Side-chain replacements in a nanobody modelled against an ester cyclase

The target was an ester cyclase from Burkholderiales, and the sequence used may be one domain of a longer protein. The binder was a nanobody of 121 residues. Residues in both chains are numbered sequentially along the sequences shown, not by an antibody scheme.

Target sequence: MWHTFEQVLRPALSGLRVELHEQLCDGDKVTTRKTIHGVHTGTLAGIAATGRKVAIDAIDIVRVRDGRYVEHWGLNTLQATLAGLRT

Starting nanobody sequence: QVQLQESGGGLVQAGGSLRLSCAASRSIDRFFMMNWYRQPPGMQRELVATILSLGTTKYADSVKGRFTISRDRARNTVYLQMNSLKPEDTGVYYCNAQSYDFLSGEADAYWGQGTQVTVSS

Predicted structure:
């Protein structure tokens, strides 16, 4: 599921875009706070299109060593968004 | 594919200045991070300066106050302005870019071929 985040969203959301809010750097780690925006125009995790705007918030921490991305950790509000669309 | 090409290296006297350029073959807006590294003679490559996609910059302690990383989005170019150069700054300077697809989590790294900087005493 985590590896297919784009595969789940891209067919279901039109106008898909990422808004970056802030980035923090400490040592070899970069933290990014972002929102993924779209309009629910296709089936999303079994939920038929609602035409509603969606906004999925995410925080990612990546580690970069010797010019390479070597680790990623993240949290997002996808599950809360899905719950909201069902109502 | 993204290509990075450094230029602006050369021989300069201690106390002098150089401006390095790193031209990207595609829009630099796609990189979450762009870096300058340097490799002094006989030593490991070390990070010199970083600029993040939102504009935050970071510098190695040895270059703080003397070096400035900046970018020109219209020209797809990242710069390193190097002032008050010291013989210890001698080395091959490499441009590095990190793309990170915030939707897929895919990450790619790109490196230039390097440009030589030689600071004479």
């Amino acid at each position: 599921m985590w590896h297919t985040f784009e595969q789940v969203l891209r067919p279901a959301l039109s106008g898909l875009r990422v808004e970056l809010h802030e980035q923090l750097c400490d040592g070899d780690k970069v933290t990014t706070r972002k929102t993924i925006h779209g309009v629910h125009t296709g089936t999303l995790a079994g939920i038929a299109a609602t035409g509603r705007k969606v906004a999925i918030d995410a925080i990612d921490i990546v580690r970069v060593r010797d010019g390479r991305y070597v680790e990623h950790w993240g949290l997002n509000t996808l599950q809360a968004t899905l719950a909201g669309l069902r109502t | 594919q993204v290509q990075l090409q450094e230029s602006g290296g050369g021989l300069v006297q201690a106390g002098g200045s150089l401006r390095l350029s790193c031209a990207a073959s595609r829009s630099i807006d796609r990189f979450f991070m762009m870096n300058w590294y340097r490799q002094p003679p006989g030593m490991q490559r070390e990070l010199v300066a970083t600029i993040l996609s939102l504009g935050t910059t970071k510098y190695a302690d040895s270059v703080k106050g003397r070096f400035t990383i900046s970018r020109d989005r219209a020209r797809n170019t990242v710069y390193l302005q190097m002032n008050s150069l010291k013989p210890e700054d001698t080395g091959v300077y490499y441009c590095n870019a990190q793309s990170y697809d915030f939707l897929s989590g895919e990450a790619d790294a790109y490196w230039g071929q390097g440009t030589q900087v030689t600071v004479s005493s």

The site lay mainly on the target's strands. Its centre was greasy, with V18, L20, V30, I36, V62 and V64 exposed to the binder, and L16 adding to this surface from a loop. Polar and charged residues surrounded it: E6 and R10 on a helix, E22, Q23, K34 and D60 on strands, and D66 beside G67 in a loop. The aromatic residues F5, Y69 and H72 completed the surface.

In the starting model, F32 and M33 of CDR1 lay against the valines. In CDR2, L52 and L54 covered V30, L20 and Q23, while K58 hydrogen-bonded to the backbone of G27. CDR3 supplied most of the remainder: F102 and L103 sat among V18, L20 and I36, Y100 met Y69 and H72, and N96 and Q98 met the G67 loop. The framework residues Y37 and W111 also touched D66 and G67. Everything said here about structure and binding was computed, and none of it was measured.

The first candidate carried F102Y + L103N, two neighbouring replacements in CDR3. Its predicted binding was weaker than that of the starting design, which was kept. F102 had touched V18, L20, T32 and K34, with a backbone hydrogen bond to K34; Y102 touched only F5 and K34. L103 had been surrounded by E6, L16, V18 and I36, whereas N103 made only marginal contact with E6. A polar side chain probably suited that greasy surroundings poorly, although the two effects cannot be separated.

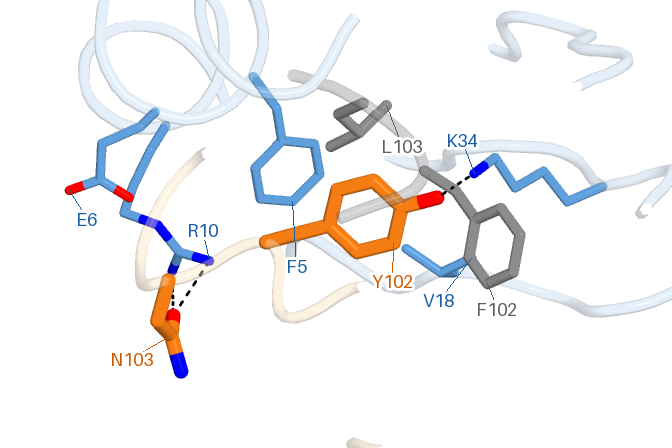
Close-up of F102Y + L103N near target residues F5, E6, R10, V18 and K34, with the old side chains gray, the new ones orange and the target blue; the old binder is laid onto the new pose. Each close-up shows one of several predicted models, with close polar atoms joined by dashes; the description keeps to bonds found in a majority of the models.

The next candidate combined F32L in CDR1 with S53R in CDR2. Predicted binding was essentially unchanged, so the starting design remained the best so far. F32 had rested on V30, V62 and V64, while L32 met Y69 instead. S53 had hydrogen-bonded to Q23 through both its side chain and its backbone; R53 kept the backbone bond and lay against L20. The gains and losses may have offset one another.

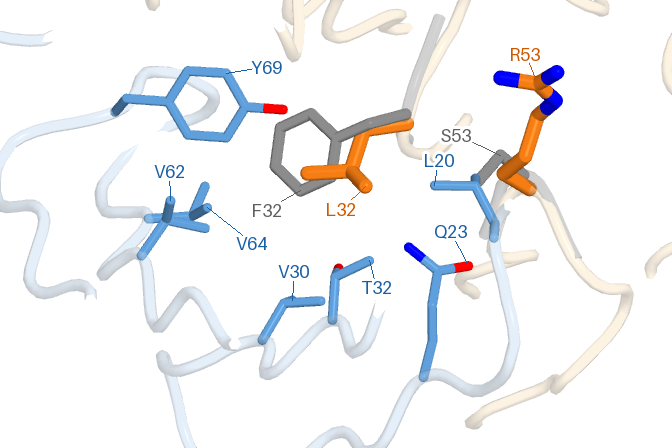
Close-up of F32L + S53R, with target residues L20, Q23, V30, T32, V62, V64 and Y69.

S53I in CDR2 was then paired with G105Y in CDR3. Predicted binding was stronger, and this candidate became the best design so far. I53 gave up both hydrogen bonds to Q23 but gained contact with L20. G105 had made no steady contact with the target, whereas Y105 reached F5 and H72. The added greasy and aromatic contact plausibly helped, but the pair did not show which replacement mattered more.

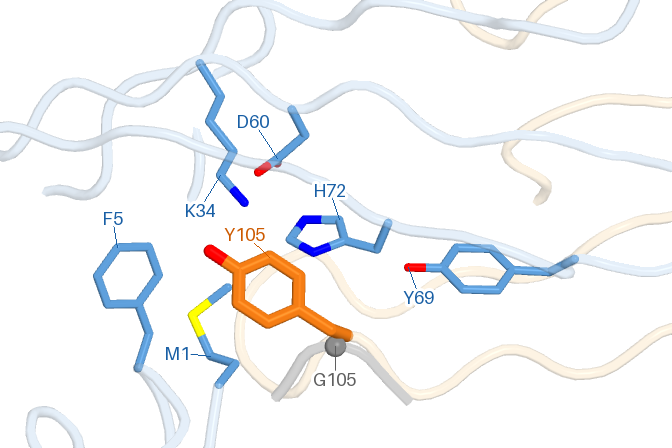
Close-up of G105Y, with target residues M1, F5, K34, D60, Y69 and H72.

From that design, L54R in CDR2 was combined with N96P in CDR3. Predicted binding was much weaker, and the candidate was set aside. L54 had covered L20, E22 and Q23 and held Q23 through a backbone hydrogen bond; N96 had touched G67 and bonded to its backbone. The model gave no trustworthy placement for either new residue. One likely factor is that proline's side chain cannot replace the hydrogen bond made by asparagine.

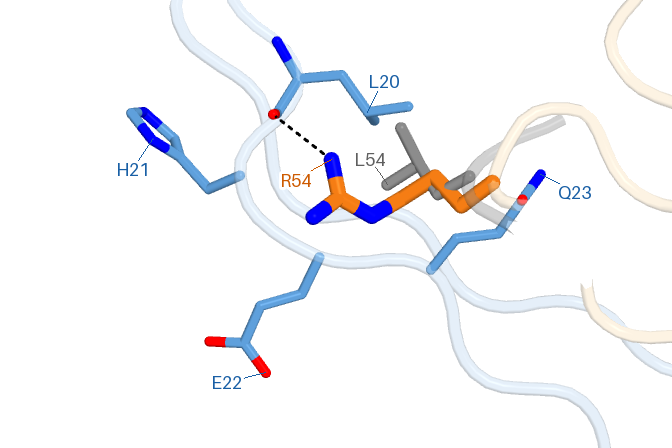
Close-up of L54R, with target residues L20, H21, E22 and Q23.

F102A + L103Q returned to the pair in the middle of CDR3. Predicted binding was much weaker, and the best design so far stood. F102 had filled space against V18, L20, T32 and K34. L103 had touched E6, L16, V18 and I36 and shared a backbone-to-backbone hydrogen bond with E6. No reliable pose was available for comparison, but alanine is far smaller than phenylalanine and glutamine is polar, so lost greasy contact is a reasonable inference.

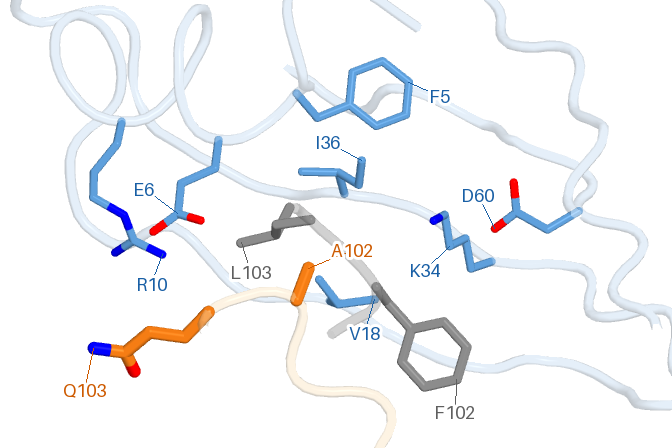
Close-up of F102A + L103Q, with target residues F5, E6, R10, V18, K34, I36 and D60; the variant is laid onto the earlier design's pose.

L103K + S104R placed two positive charges side by side in CDR3. Predicted binding was much weaker, and the candidate was not carried forward. Both original residues had touched the acidic E6, but L103 had also been in contact with L16, V18 and I36. The new pose was too uncertain to read. Greasy surroundings probably tolerated a lysine badly, even with an acid nearby.

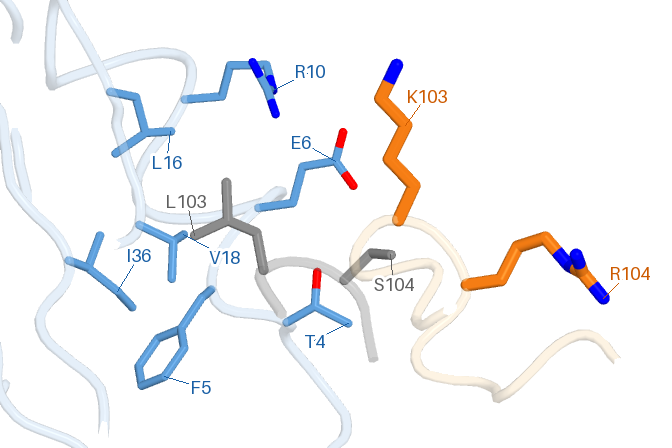
Close-up of L103K + S104R, with target residues T4, F5, E6, R10, L16, V18 and I36; the variant is laid onto the earlier design's pose.

The following candidate held Y100F + Y105M, both in CDR3. Its predicted binding was weaker, leaving the best design so far in place. Y100 had touched V62 and Y69 and hydrogen-bonded to H72, while F100 retained only the contact with Y69. M105 still met H72 but no longer F5. Phenylalanine lacks tyrosine's hydroxyl, which would account for the missing hydrogen bond, though the weakening could have come from either position.

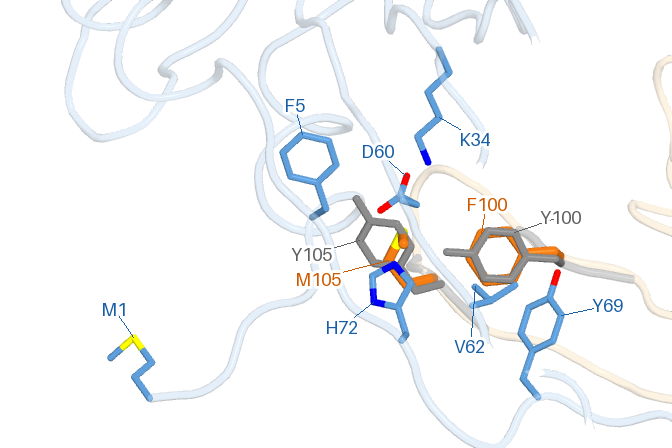
Close-up of Y100F + Y105M, with target residues M1, F5, K34, D60, V62, Y69 and H72.

L52G in CDR2 was tested together with Y100D in CDR3. Predicted binding was much weaker, and the design was dropped. L52 had lain against Q23 and V30, and Y100 against V62 and Y69 with a hydrogen bond to H72. The model did not settle on a dependable arrangement. Glycine has no side chain to cover V30, and aspartate lacks an aromatic ring, so both sites probably lost useful contact.

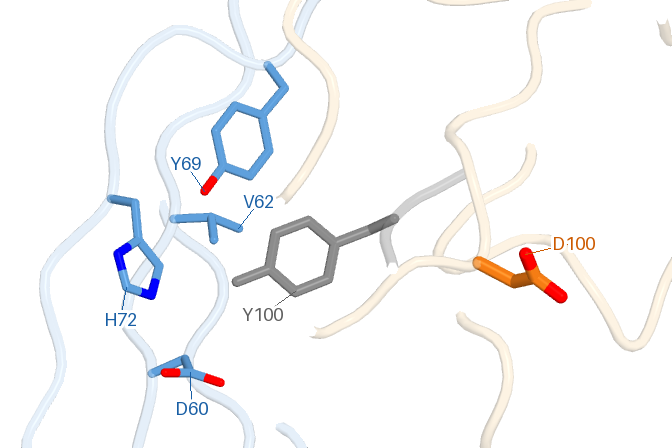
Close-up of Y100D, with target residues D60, V62, Y69 and H72; the variant is laid onto the earlier design's pose.

L52K was next joined to L103V. Predicted binding was again much weaker, and the best design so far was retained. L52 had touched Q23 and V30, and L103 had occupied the surroundings of E6, L16, V18 and I36. Neither replacement could be placed with confidence. A charged lysine beside V30 is a plausible cause; valine is greasy but smaller than leucine, and its share of the loss remained unknown.

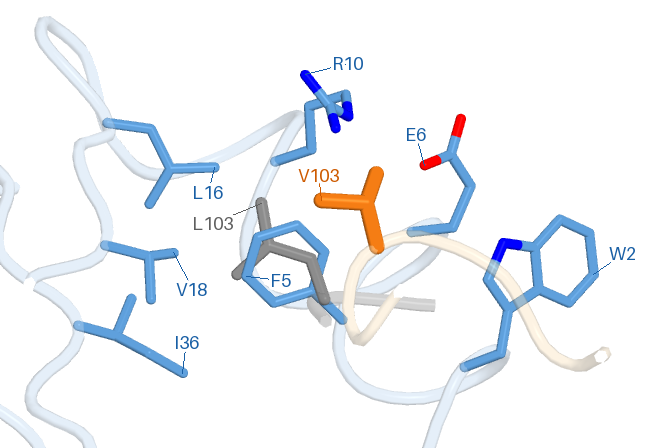
Close-up of L103V, with target residues W2, F5, E6, R10, L16, V18 and I36.

In S104G + Y105L, two adjacent CDR3 residues were replaced. Predicted binding was weaker, so the candidate was not adopted. S104 had touched E6, whereas G104 came only marginally close to K34. L105 kept F5 and added W2 and E6, but lost H72. Nearby, Y100 moved from V62 and Y69 to L20, and F102 exchanged L20 for L16. With contacts both gained and lost, the model offered no single clear cause.

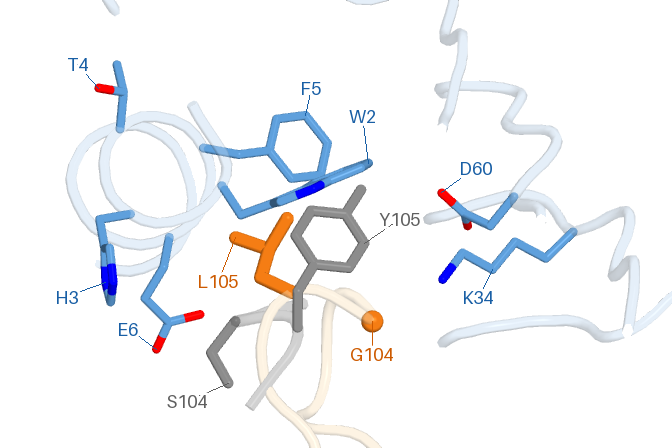
Close-up of S104G + Y105L, with target residues W2, H3, T4, F5, E6, K34 and D60.

F32L + L52V altered one greasy residue in CDR1 and another in CDR2. Predicted binding was weaker, and the best design so far was unchanged. L32 kept V30 and exchanged V62 for Y69; V52 kept Q23 and V30 and added C25. Elsewhere, Y37 lost its contact with G67, and N96 lost its hydrogen bond to that residue's backbone. These losses may have outweighed the local gains, including new backbone hydrogen bonds from Q98 and S99 to Y69.

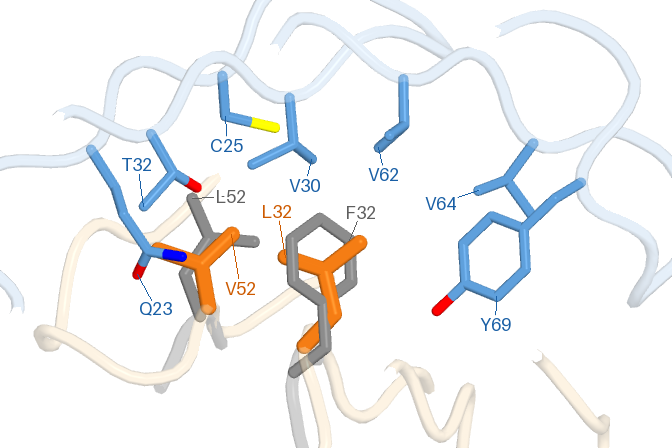
Close-up of F32L + L52V, with target residues Q23, C25, V30, T32, V62, V64 and Y69.

F32D in CDR1 was paired with N96H in CDR3. Predicted binding was weaker, and the candidate went no further. F32 had covered V30 and V62, while D32 turned to Y69, touching it and forming a hydrogen bond. H96 still touched G67 but lost the hydrogen bond to its backbone. An acid is a poor substitute for a greasy ring beside valines, which may explain part of the result.

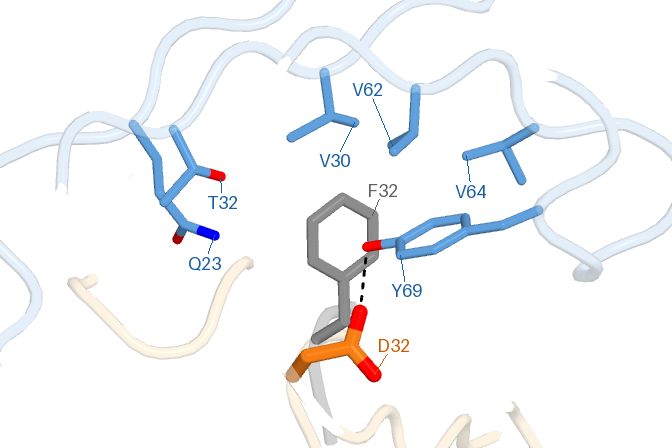
Close-up of F32D, with target residues Q23, V30, T32, V62, V64 and Y69.

L54R appeared once more, now with S104N. Predicted binding was much weaker, and the best design so far held. L54 had again been in contact with L20, E22 and Q23, and S104 with E6. No trustworthy pose emerged for the pair. The contact with L20 probably favoured a greasy side chain over a charged one, although S104N may also have contributed.

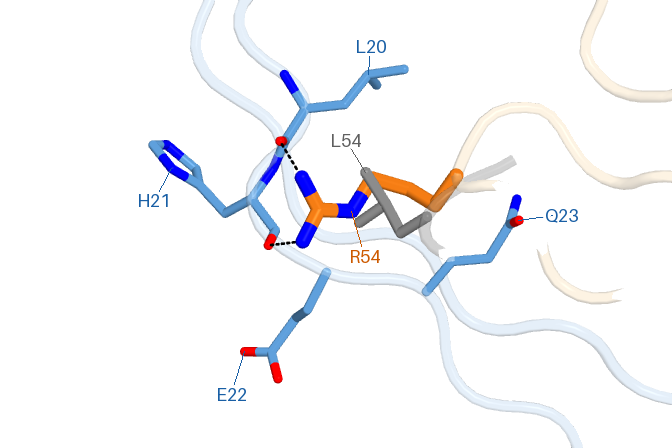
Close-up of L54R, with target residues L20, H21, E22 and Q23.

S99D + A107G then changed two further CDR3 positions. Predicted binding was stronger, and this candidate became the best design so far. The contacts did not explain why: neither S99 nor D99 touched the target steadily, and G107 lost the contact that A107 had made with Y69. The benefit could not be assigned to either replacement.

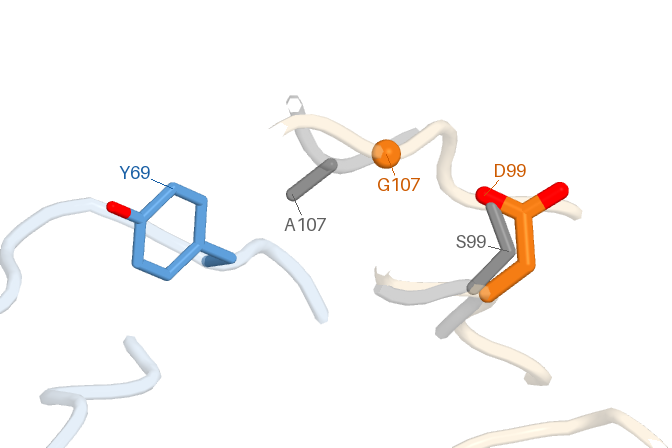
Close-up of S99D + A107G, with target residue Y69.

On this new background, L54D in CDR2 was combined with Y105L in CDR3. Predicted binding was much weaker, and the candidate was rejected. L54 had touched L20, H21, E22 and Q23, with its backbone bonded to Q23. Y105 had met F5, D60 and H72 and hydrogen-bonded to K34. The new arrangement was not dependable. An aspartate near the acidic E22 was probably unfavourable, and leucine cannot make tyrosine's side-chain hydrogen bond.

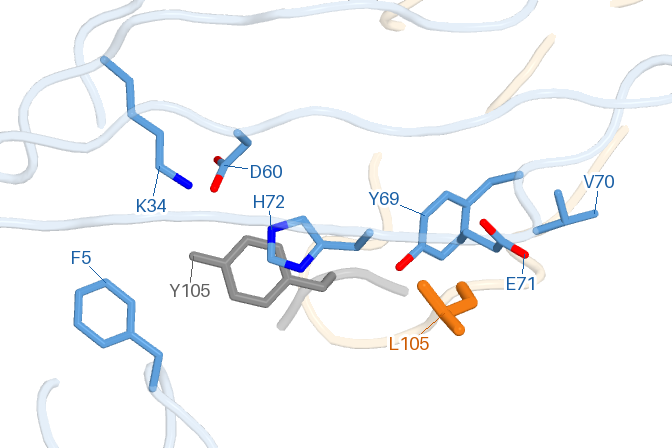
Close-up of Y105L, with target residues F5, K34, D60, Y69, V70, E71 and H72; the variant is laid onto the earlier design's pose.

L103F was a single replacement in CDR3. Predicted binding was weaker, so L103 was kept. F103 still touched E6, L16 and V18 but lost I36. N96 also lost both its contact with G67 and its hydrogen bond to that backbone, and Q98 lost R68. The bulkier ring, though greasy, may have fitted less well than leucine.

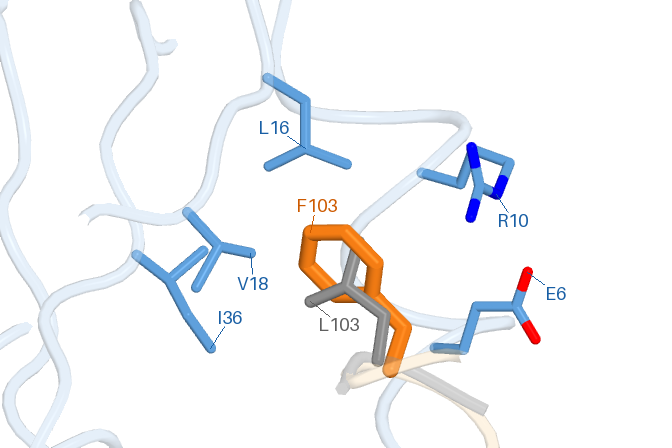
Close-up of L103F, with target residues E6, R10, L16, V18 and I36.

I53W in CDR2 was tested with A109T in CDR3. Predicted binding was much weaker, and the best design so far survived. W53 kept L20 and added a backbone hydrogen bond to Q23. T109 exchanged R68 for G67 and hydrogen-bonded to its backbone, and D101 formed a salt bridge with R10. Y37 lost D66, and Q98 lost its bond to the backbone of Y69. The losses did not clearly explain so large a drop.

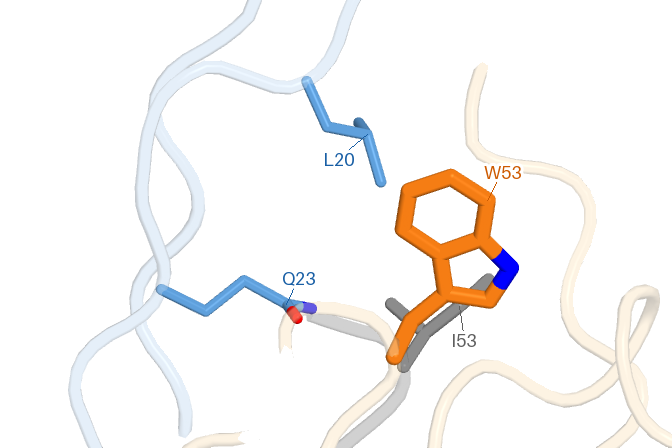
Close-up of I53W, with target residues L20 and Q23.

Y105E stood alone in CDR3. Predicted binding was much weaker, and Y105 was retained. The tyrosine had touched F5, D60 and H72 and hydrogen-bonded to K34. The glutamate instead met W2 and T4, with hydrogen bonds to both, and the whole pose shifted. Y37 lost G67, and the salt bridge between the binder's R45 and the target's D66 disappeared. Losing the aromatic ring beside F5 and H72 was probably costly.

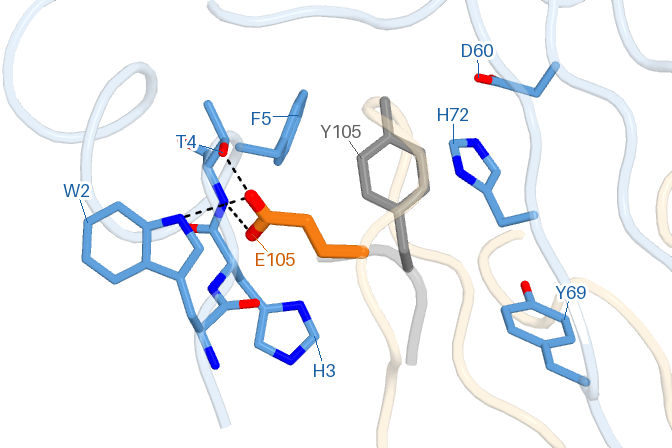
Close-up of Y105E, with target residues W2, H3, T4, F5, D60, Y69 and H72.

Q98I, also in CDR3, was another single replacement. Predicted binding was much stronger, and the candidate became the best design so far. Q98 had touched R68 and Y69 and hydrogen-bonded to the backbone of Y69. I98 gave up that bond and lay against V64, G67 and R68. Greasy contact with V64 probably suited this position better than the polar side chain had.

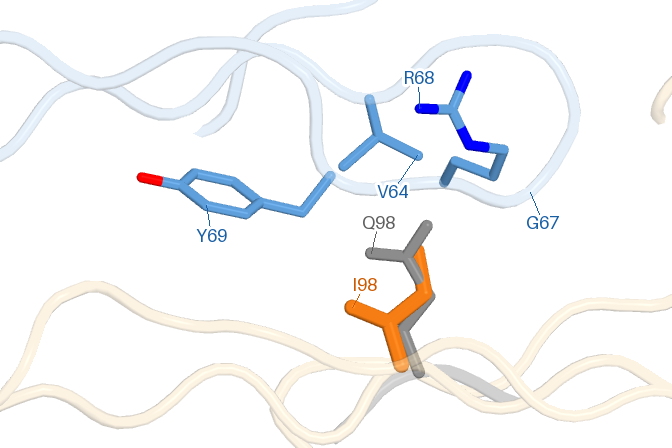
Close-up of Q98I, with target residues V64, G67, R68 and Y69.

This was the overall best design, with much stronger predicted binding than the starting nanobody. It carried S53I, Q98I, S99D, G105Y and A107G.

Final nanobody sequence: QVQLQESGGGLVQAGGSLRLSCAASRSIDRFFMMNWYRQPPGMQRELVATILILGTTKYADSVKGRFTISRDRARNTVYLQMNSLKPEDTGVYYCNAIDYDFLSYEGDAYWGQGTQVTVSS

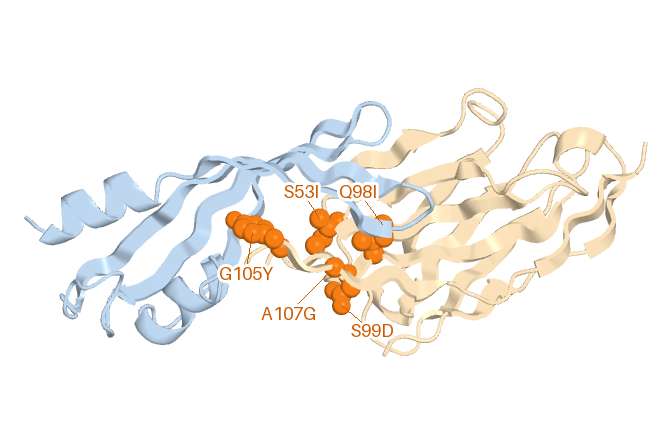
The whole final complex, with the target pale blue, the binder pale orange and the side chains that differ from the start shown as orange spheres.

Taken together, the predictions favored a binder that met this target's greasy strands with well-sized greasy side chains and reserved polar groups for particular partners. The clearest evidence came from single replacements. At position 98, isoleucine beside V64 was favored over glutamine. At 103, leucine was favored over phenylalanine among L16, V18 and I36; asparagine, glutamine, lysine and valine also accompanied losses there, but always with a second replacement. At 105, tyrosine near F5, H72 and K34 was favored over glutamate, while methionine and leucine fared worse only in combinations.

Other lessons were less certain because edits came together. Leucine at 54, against L20, appeared worth keeping: every candidate with arginine or aspartate there was predicted to bind much more weakly. Leucine at 52 and phenylalanine at 102 also looked valuable, as did tyrosine at 100. Position 32 was more forgiving, since leucine accompanied one unchanged result and one weaker one, while aspartate accompanied a weaker one. At 53, isoleucine belonged to a successful pair and tryptophan to a poor one. N96 was best left to bond with the backbone of G67, and S104 beside E6 had no favorable substitute among arginine, glycine and asparagine. The contributions of D99 and G107 remained unexplained.

For a new binder, the predictions therefore favor leucine or isoleucine against the strand surface, aromatic residues near F5, Y69 and H72, and an asparagine at the G67 loop. They advise against placing charge in the greasy centre, and against judging a replacement by its number of new contacts alone.